Reshaping a minibinder against a MarR family regulator

The surface our binder covers is built mostly of helices, with short loops between them, and it mixes nonpolar patches with charged side chains and exposed backbone. It belongs to a MarR family transcriptional regulator from Catenulispora, and the sequence we use may be a single domain of that protein.

The target: MGVDQNPAAVGELFETVTVLMMRHVPAPDGLSLTAAATLSSLRRRGPQRITSLAVSQGVTQPSMTQLLRRLEDAGLVVRVADPTDGRVVLVELTAAGEETLRTRWNTRLAHLDKVLETLTAEERATLQRAAEQALPVAQKLVNSLAARY

The starting binder, 78 residues in four helices: FQEIFERLGPPLTPEFLRVFNRYRRRLEKIYERLKREAGGDEKKLEALRVFRRVMLYAIVAAIHYGEDDFLYDILMKQ

Here is the predicted structure of the unmutated complex.
Amino acid sequence: MGVDQNPAAVGELFETVTVLMMRHVPAPDGLSLTAAATLSSLRRRGPQRITSLAVSQGVTQPSMTQLLRRLEDAGLVVRVADPTDGRVVLVELTAAGEETLRTRWNTRLAHLDKVLETLTAEERATLQRAAEQALPVAQKLVNSLAARY
Amino acid sequence: FQEIFERLGPPLTPEFLRVFNRYRRRLEKIYERLKREAGGDEKKLEALRVFRRVMLYAIVAAIHYGEDDFLYDILMKQ
Repeated sequence: MGVDQNPAAVGELFETVTVLMMRHVPAPDGLSLTAAATLSSLRRRGPQRITSLAVSQGVTQPSMTQLLRRLEDAGLVVRVADPTDGRVVLVELTAAGEETLRTRWNTRLAHLDKVLETLTAEERATLQRAAEQALPVAQKLVNSLAARY
Repeated sequence: FQEIFERLGPPLTPEFLRVFNRYRRRLEKIYERLKREAGGDEKKLEALRVFRRVMLYAIVAAIHYGEDDFLYDILMKQ
């Protein structure tokens, strides 16, 4: 309350939206948190070594190996040879893995769309304008923070 | 973190808590460093408190939706 209006207002909006999302837009099911994050990482960064995935996900290598076996059995990932060293094995997202992530995203959008049905056309337009203005700024911040190191 | 968990309602599984605490510990180290660098400047300190709270919300939500990979770049690779 007695703080700089810009930081406090941004903070309050973010917190309100986050509560709205988590209360009304369910987390997708069918994958553990580590499984979902692993697939998302493979989509974003491309093929990776098992050891790299274990480190980035904060799990032991045996745990990651077991998880990747399950994902491979489900057809969501495959093992491929590293093009720069054919003896190195990488894990790669399959088309089915990509589709799984797309379906999870579209399900979240459908739930959000339902939440927005409670708003008037004017209120939806207000949110759309705010999102259009905020998104490039938010993306710039994410990129700047990721690039610092 | 009780208040944030109560407001957001994530499943408090061992897997969630492990991942949350991994990112939280790094965030707290960054926050404490920035707080020391602020040197008693109340305007900066208030902005840092807002930053910390916003990041905690972001961490919970990102883990909940399986989208926390970008947080690794922001928090862990720093």

Every structure and outcome here comes from computation, and none from an experiment. Each candidate carries one or two swaps and is compared with the incumbent, the best design so far.

Candidate 1. We begin with F16L/R18S, in the binder's second helix. Phe16 rests against the target's Leu33, while Arg18 hydrogen-bonds to the target's Thr34 and the backbone of Gln57 and Gly58. The modelled interface deteriorates sharply. Leu16 only grazes Leu33, Ser18 finds no lasting partner, and the binder's Arg22 loses its bond to the target's Val55 backbone. Serine is probably too short to bridge these sites as arginine does, though either swap could contribute.

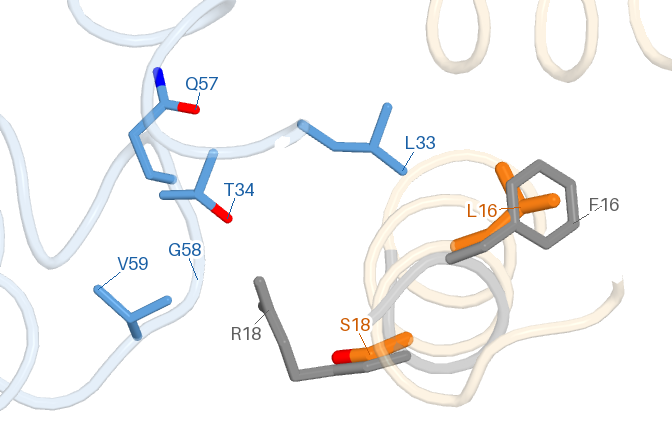
F16L/R18S beside the target's Leu33, Thr34, Gln57 and Gly58, with old side chains in gray, new ones in orange and target residues in blue. Only one of the repeated predictions is pictured each time, with dashes for its possible hydrogen bonds; the text goes by what most predictions agree on, which may be fewer bonds.

Candidate 2. E15R/R18G changes Arg18 again, along with the binder's Glu15, which lies against the target's Leu33 and hydrogen-bonds to the Leu33 and Thr34 backbone and the Thr34 side chain. This is a poorer predicted binder. Arg15 reaches Thr34 and the Gln57 backbone, partly standing in for the old Arg18, but Gly18 holds nothing. The binder's Phe16 leaves Leu33 as its Ile63 moves in. Arginine cannot accept bonds from backbone NH groups as glutamate can, which may be part of the cost.

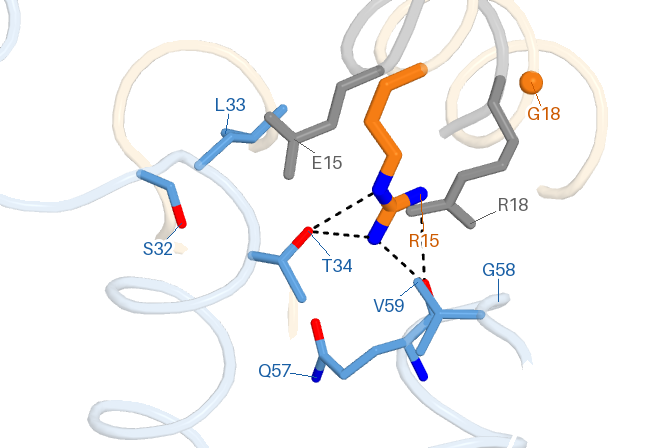
E15R/R18G near the target's Leu33, Thr34, Gln57 and Gly58.

Candidate 3. E15Q/Q78D takes the charge off that same glutamate and puts one on the binder's last residue, Gln78, which sits against the target's Tyr149. The modelled interface deteriorates. Asp78 still meets Tyr149, but Gln15 keeps only a bond to Thr34, and the binder's Arg18 lets go of Thr34 and Gln57. The lost contacts cluster around position 15, suggesting that its carboxylate helps organize its neighbor too.

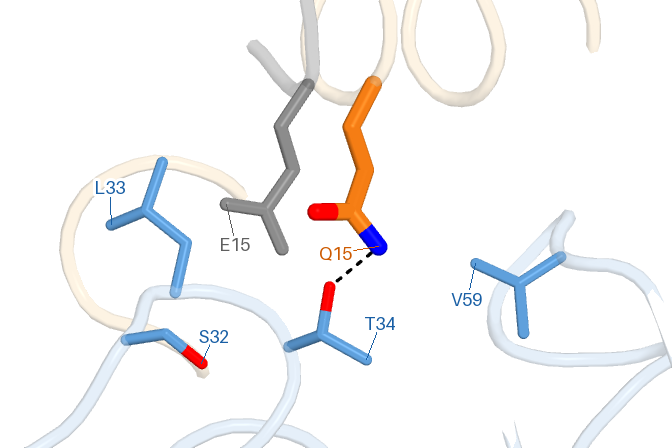
E15Q with the target's Ser32, Leu33, Thr34 and Val59.

Candidate 4. E15Q/R53E pairs the same glutamine with a charge reversal in the third helix, where the binder's Arg53 forms a salt bridge with the target's own Glu15. Again we get a poorer predicted binder. Gln15 has no stable contact, the binder's Arg18 loses its hydrogen bonds, and Glu53 faces a like charge. Repulsion may add to the damage, but Arg18 has now come loose in both candidates carrying E15Q.

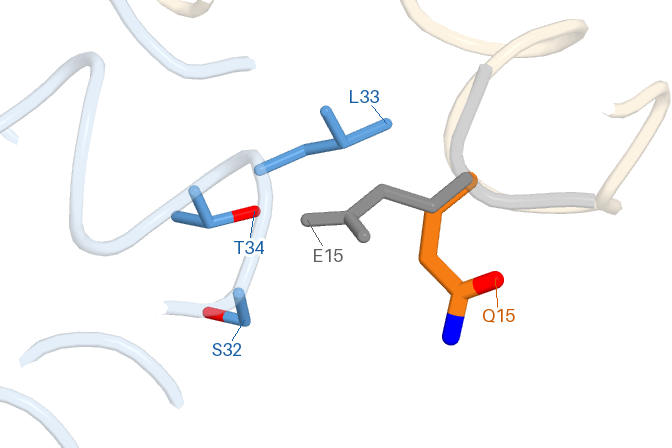
The binder's E15Q next to the target's Ser32, Leu33 and Thr34.

Candidate 5. P10Q/F70L alters two residues with little hold on the target: Pro10, in a loop, brushes the target's Met22, and Phe70, in the fourth helix, brushes its Arg44. The incumbent remains the better predicted binder. Gln10 now leans on Met22 and Leu70 on the target's Val142, while the binder's His64 gains a bond to the Ala27 backbone and its Asp73 loses a salt bridge to Arg44. These contacts do not readily explain the decline; losing proline's rigidity is one possibility.

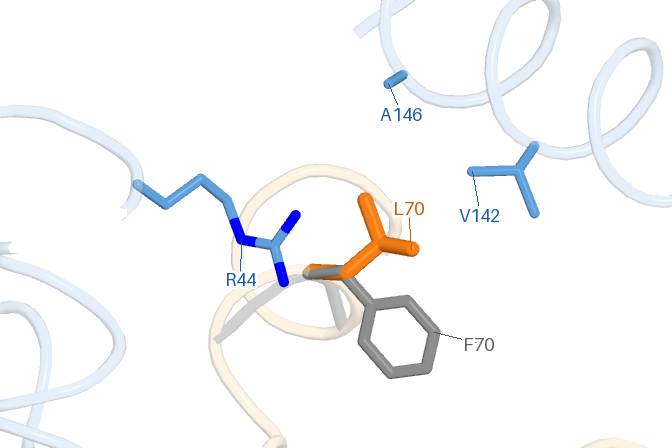
F70L among the target's Arg44, Val142 and Ala146.

Candidate 6. F16N/D69Y replaces the ring against the target's Leu33 and the binder's Asp69, which hydrogen-bonds to the target's Ser41 and pairs with Arg44 and Arg45. The candidate is a far poorer predicted binder. It has no reliable docked position, so we cannot read its new contacts. Asparagine is a weak match for leucine, and tyrosine brings bulk without charge to a pair of arginines; either could be responsible.

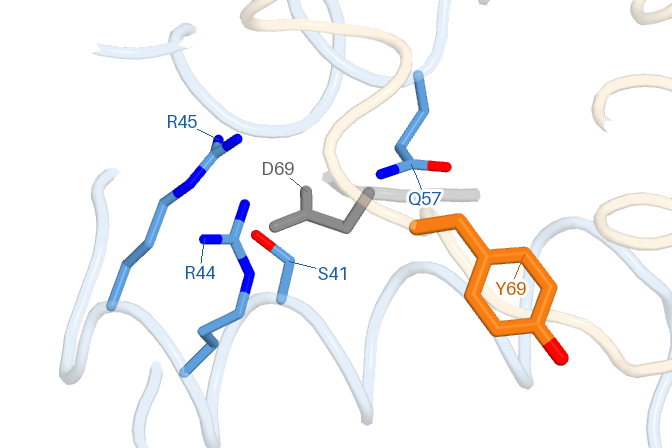
D69Y, overlaid on the earlier design's pose, with the target's Ser41, Arg44, Arg45 and Gln57.

Candidate 7. Next comes R7N/G66V. The binder's Arg7 lies on the target's Val19 and bonds through its backbone to Arg23, while Gly66, in the loop before the fourth helix, skims the target's Ala36, Ala37 and Ser40. The modelled interface deteriorates badly, and the binder's placement becomes uncertain. A branched valine may crowd the target or strain a turn suited to glycine, although we cannot separate that from the loss of Arg7.

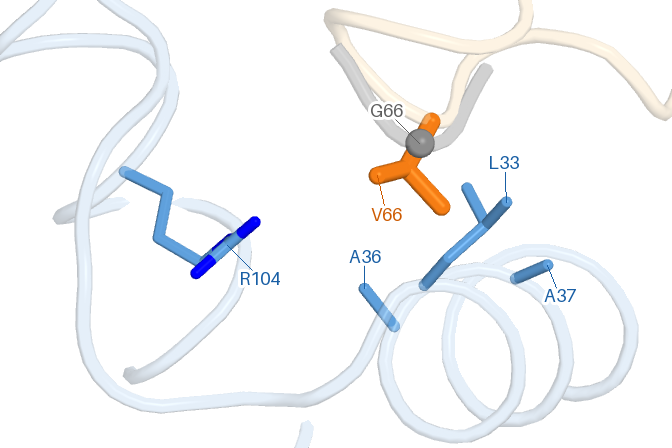
G66V near the target's Leu33, Ala36, Ala37 and Arg104.

Candidate 8. E67S is a single swap at the start of the fourth helix, where Glu67 hydrogen-bonds to the target's Ser40 and forms a salt bridge with Arg108. On its own, it gives a much poorer predicted binder. No trustworthy complex emerges. Serine has neither the reach nor the charge to engage Arg108, so that pairing is probably an anchor.

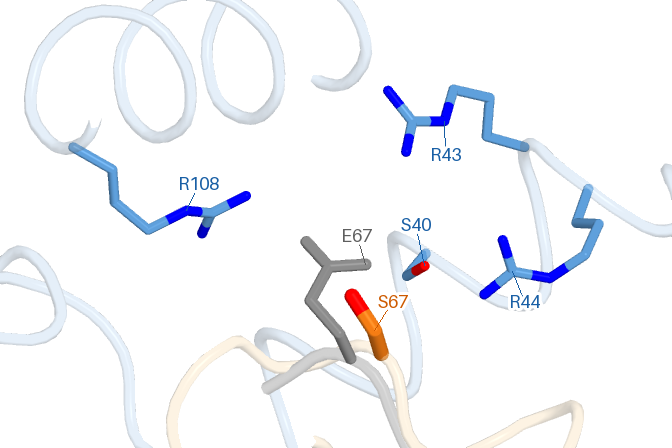
E67S with the target's Ser40, Arg43, Arg44 and Arg108.

Candidate 9. R53L/E67I puts nonpolar side chains in place of the binder's salt-bridge partners for the target's Glu15 and Arg108. The modelled interface deteriorates steeply. Once more the binder has no dependable position. Since changing Glu67 alone can do this, we learn little about position 53.

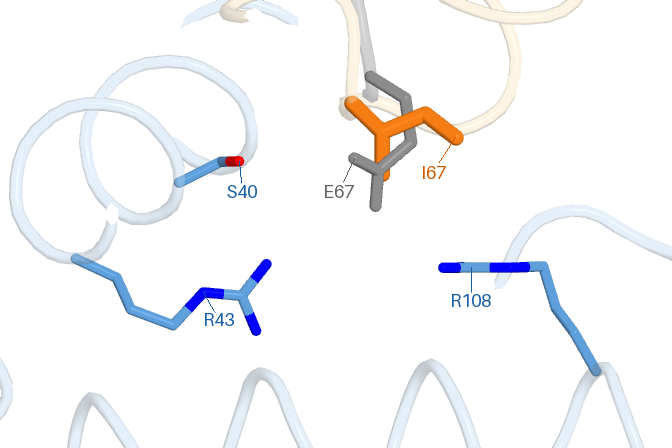
E67I facing the target's Ser40, Arg43 and Arg108.

Candidate 10. D68H/Q78N changes the binder's Asp68, which just reaches the target's Ala37, and Gln78, which rests on Tyr149. The modelled interface improves, and this becomes the incumbent. His68 settles against the target's Leu33 and Ala37, while Asn78 lies against Arg148. A ring plausibly covers that nonpolar patch better than a carboxylate, but the two swaps share the credit.

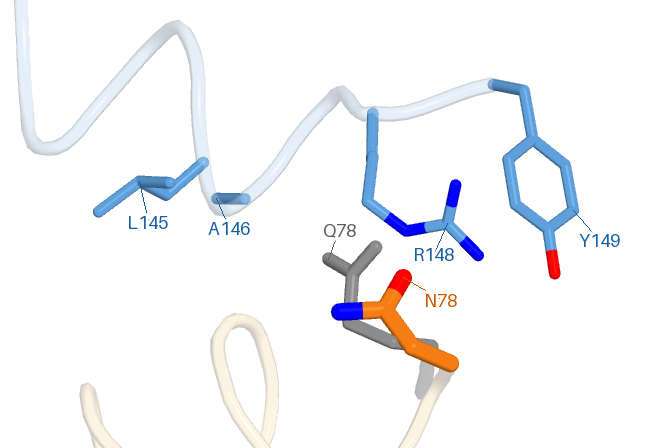
Q78N beside the target's Leu145, Ala146, Arg148 and Tyr149.

Candidate 11. In R22Q/E67P, the binder gives up Arg22, which bonds to the backbone of the target's Val55 and Ser56 and lies over Gly58, and Glu67, the partner of Arg108. The result is a far poorer predicted binder. Its docking is too uncertain to interpret. Proline, like serine and isoleucine, cannot pair with Arg108, and that probably masks whatever R22Q does.

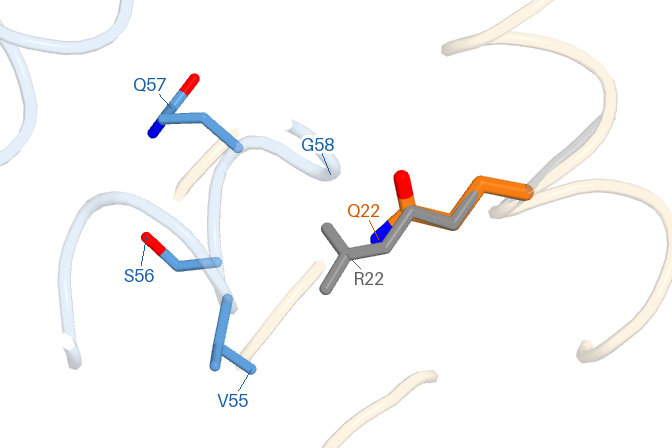
R22Q near the target's Val55, Ser56, Gln57 and Gly58.

Candidate 12. F70A trims away the binder ring that brushes the target's Arg44. This is a better predicted binder, and we carry it forward. Ala70 still only skims Arg44. The binder's Asn78 gains a bond to the Tyr149 backbone, while its Asp69 loses the bond to Ser41 and its Asp73 the salt bridge to Arg44. The gain belongs to this swap, yet the contacts do not account for it. Perhaps less bulk lets the helix settle more comfortably.

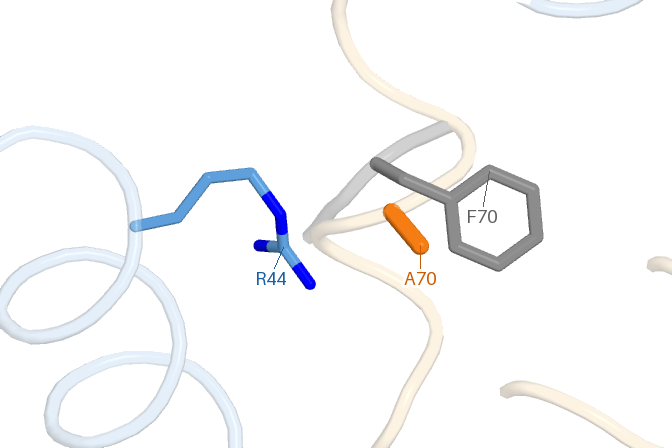
F70A next to the target's Arg44.

Candidate 13. V50I/Y57F makes two conservative changes in the third helix, where Val50 touches the target's Pro7 and Tyr57 lies across its Phe14, Glu15 and Thr18. The modelled interface holds about level, and the incumbent stays. Ile50 extends to the target's Ala8 and Phe57 keeps the tyrosine's neighbors, while the binder's Ile74 slips off Leu145. The small gain and loss may cancel.

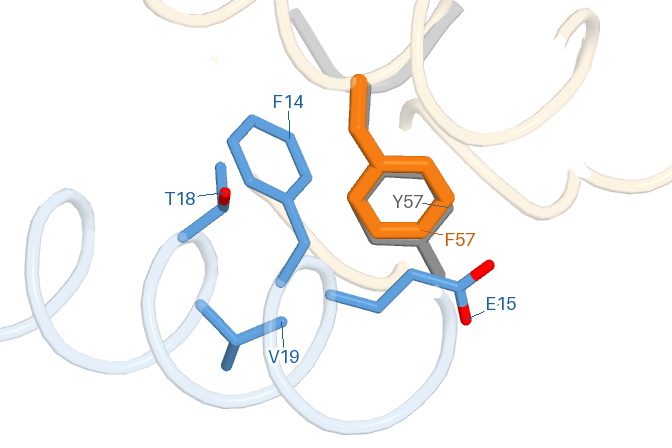
Y57F against the target's Phe14, Glu15, Thr18 and Val19.

Candidate 14. Now Y57F comes alone, removing just the hydroxyl from that ring over the target's Phe14, Glu15 and Thr18. Predicted binding is essentially unchanged, and the swap is not kept. Phe57 covers the same residues, though the binder's distant Asn78 loses its bond to Tyr149. The ring seems to do the work here.

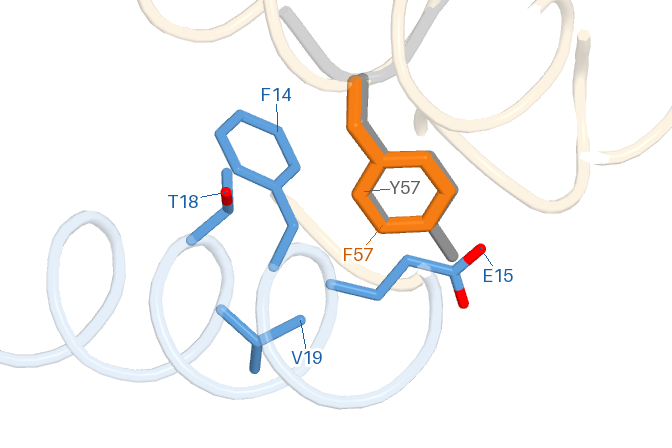
Y57F alone, with the target's Phe14, Glu15, Thr18 and Val19.

Candidate 15. V19I/I63V lengthens the binder's Val19, which has no regular target contact, and shortens its Ile63, which grazes the target's Leu33. The modelled interface improves, giving us a new incumbent. Ile19 now reaches Leu33, Val63 still grazes it, and the binder's Tyr65 gains contact with the target's Met22. A snugger nonpolar fit around Leu33 is the likely reason, though neither swap is tested alone.

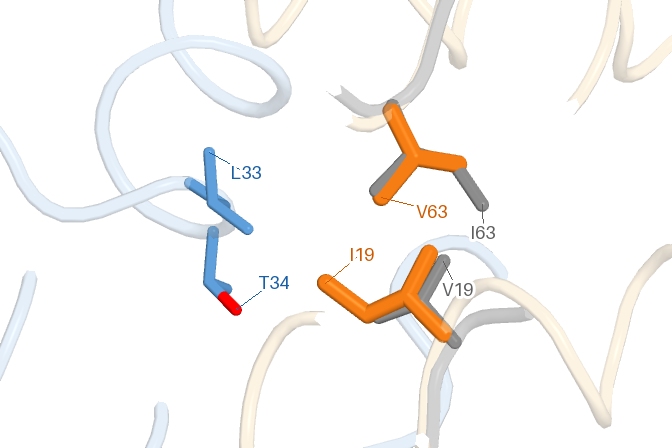
V19I/I63V around the target's Leu33 and Thr34.

Candidate 16. V50T puts a polar side chain of similar shape where the binder's valine meets the target's Pro7. The candidate is a comparable predicted binder, so we keep valine. Thr50 makes only light contact with Pro7 and Gly11. Together with the isoleucine variant, this suggests a forgiving edge of the interface.

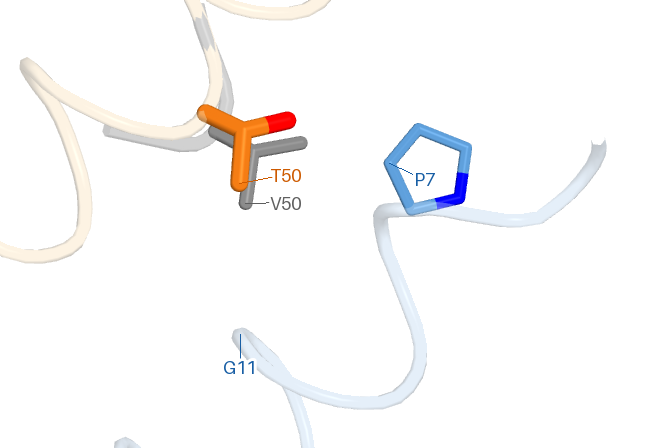
V50T near the target's Pro7 and Gly11.

Candidate 17. R33K/R53G changes the binder's Arg33, which has no persistent target contact, and Arg53, with its salt bridge to the target's Glu15. The modelled interface fares much as before, and the incumbent stands. Lys33 remains unengaged, and Gly53 scarcely reaches Glu15. The salt bridge appears dispensable, perhaps because water competes well for these charges.

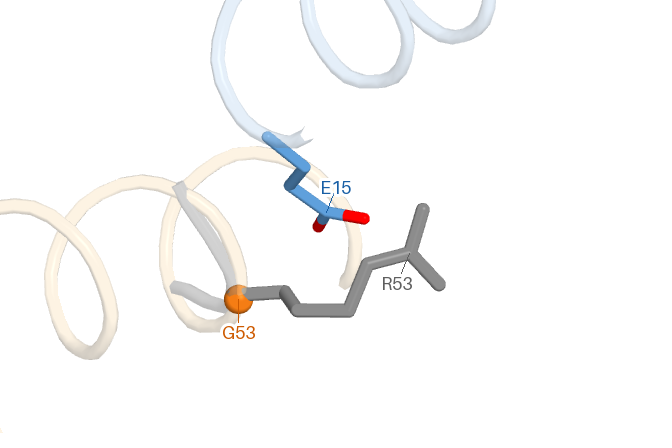
R53G opposite the target's Glu15.

Candidate 18. Y65L/I74V shrinks two binder side chains. Tyr65 bonds to the backbone of the target's Met21 and Val25 and nestles among those residues, Met22, Ala27 and Arg108, while Ile74 lies on Val142 and Leu145. The modelled interface deteriorates, and neither swap is kept. Leu65 still touches Met21 and Arg108, and its backbone bonds to Arg104 and Arg108, but the hydroxyl's bonds are gone. Val74 only brushes Leu145. New hydrogen bonds nearby apparently fail to repay the looser fit, to which both swaps may contribute.

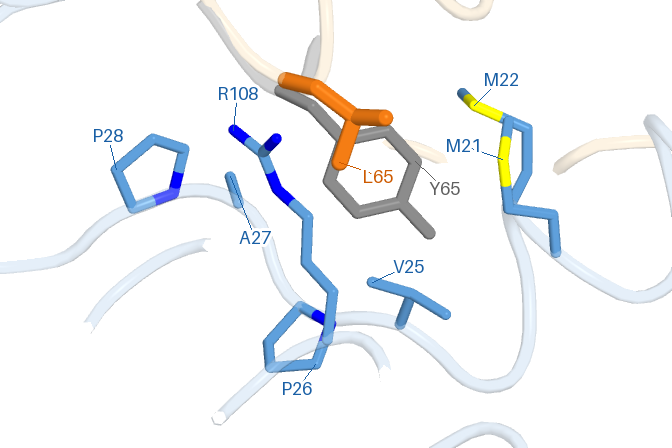
Y65L among the target's Met21, Met22, Val25, Ala27 and Arg108.

The best design is therefore candidate 15, carrying V19I/I63V/D68H/F70A/Q78N. It is a far better predicted binder than the start, and its interface is modelled with confidence.

Its sequence: FQEIFERLGPPLTPEFLRIFNRYRRRLEKIYERLKREAGGDEKKLEALRVFRRVMLYAIVAAVHYGEHDALYDILMKN

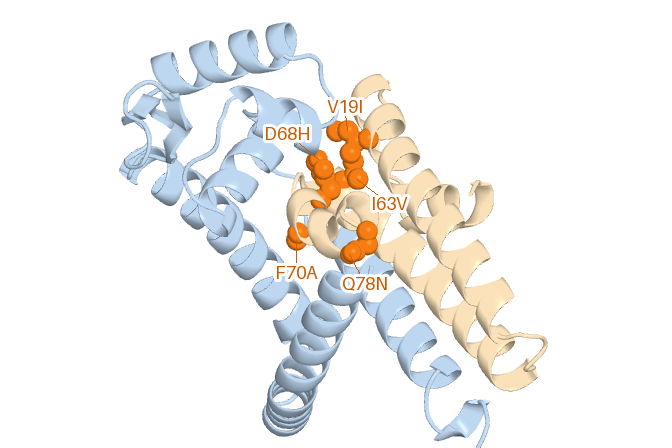
The whole final complex, with the target in pale blue, the binder in pale orange and the side chains that differ from the start as orange spheres.

So what does this target want? Most clearly, the predictions favor glutamate at binder position 67, facing the target's Arg108. They also favor Glu15 and Arg18 on the binder, bonding to the target's Thr34 and nearby backbone. On the evidence of paired swaps, they favor keeping the binder's Asp69 by the target's Arg44 and Arg45, Tyr65 by the Met21 and Val25 backbone, Ile74 on Val142 and Leu145, and glycine at 66.

The favored nonpolar contacts include binder Ile19 and His68 around the target's Leu33, and an aromatic ring at binder position 57 over Phe14 and Thr18, with or without a hydroxyl. Alanine is preferred to phenylalanine at binder position 70, while positions 33, 50 and 53 tolerate some change. What the predictions advise against is removing the charge at 15 or 67, shortening Arg18, and probably placing an acid opposite the target's Glu15.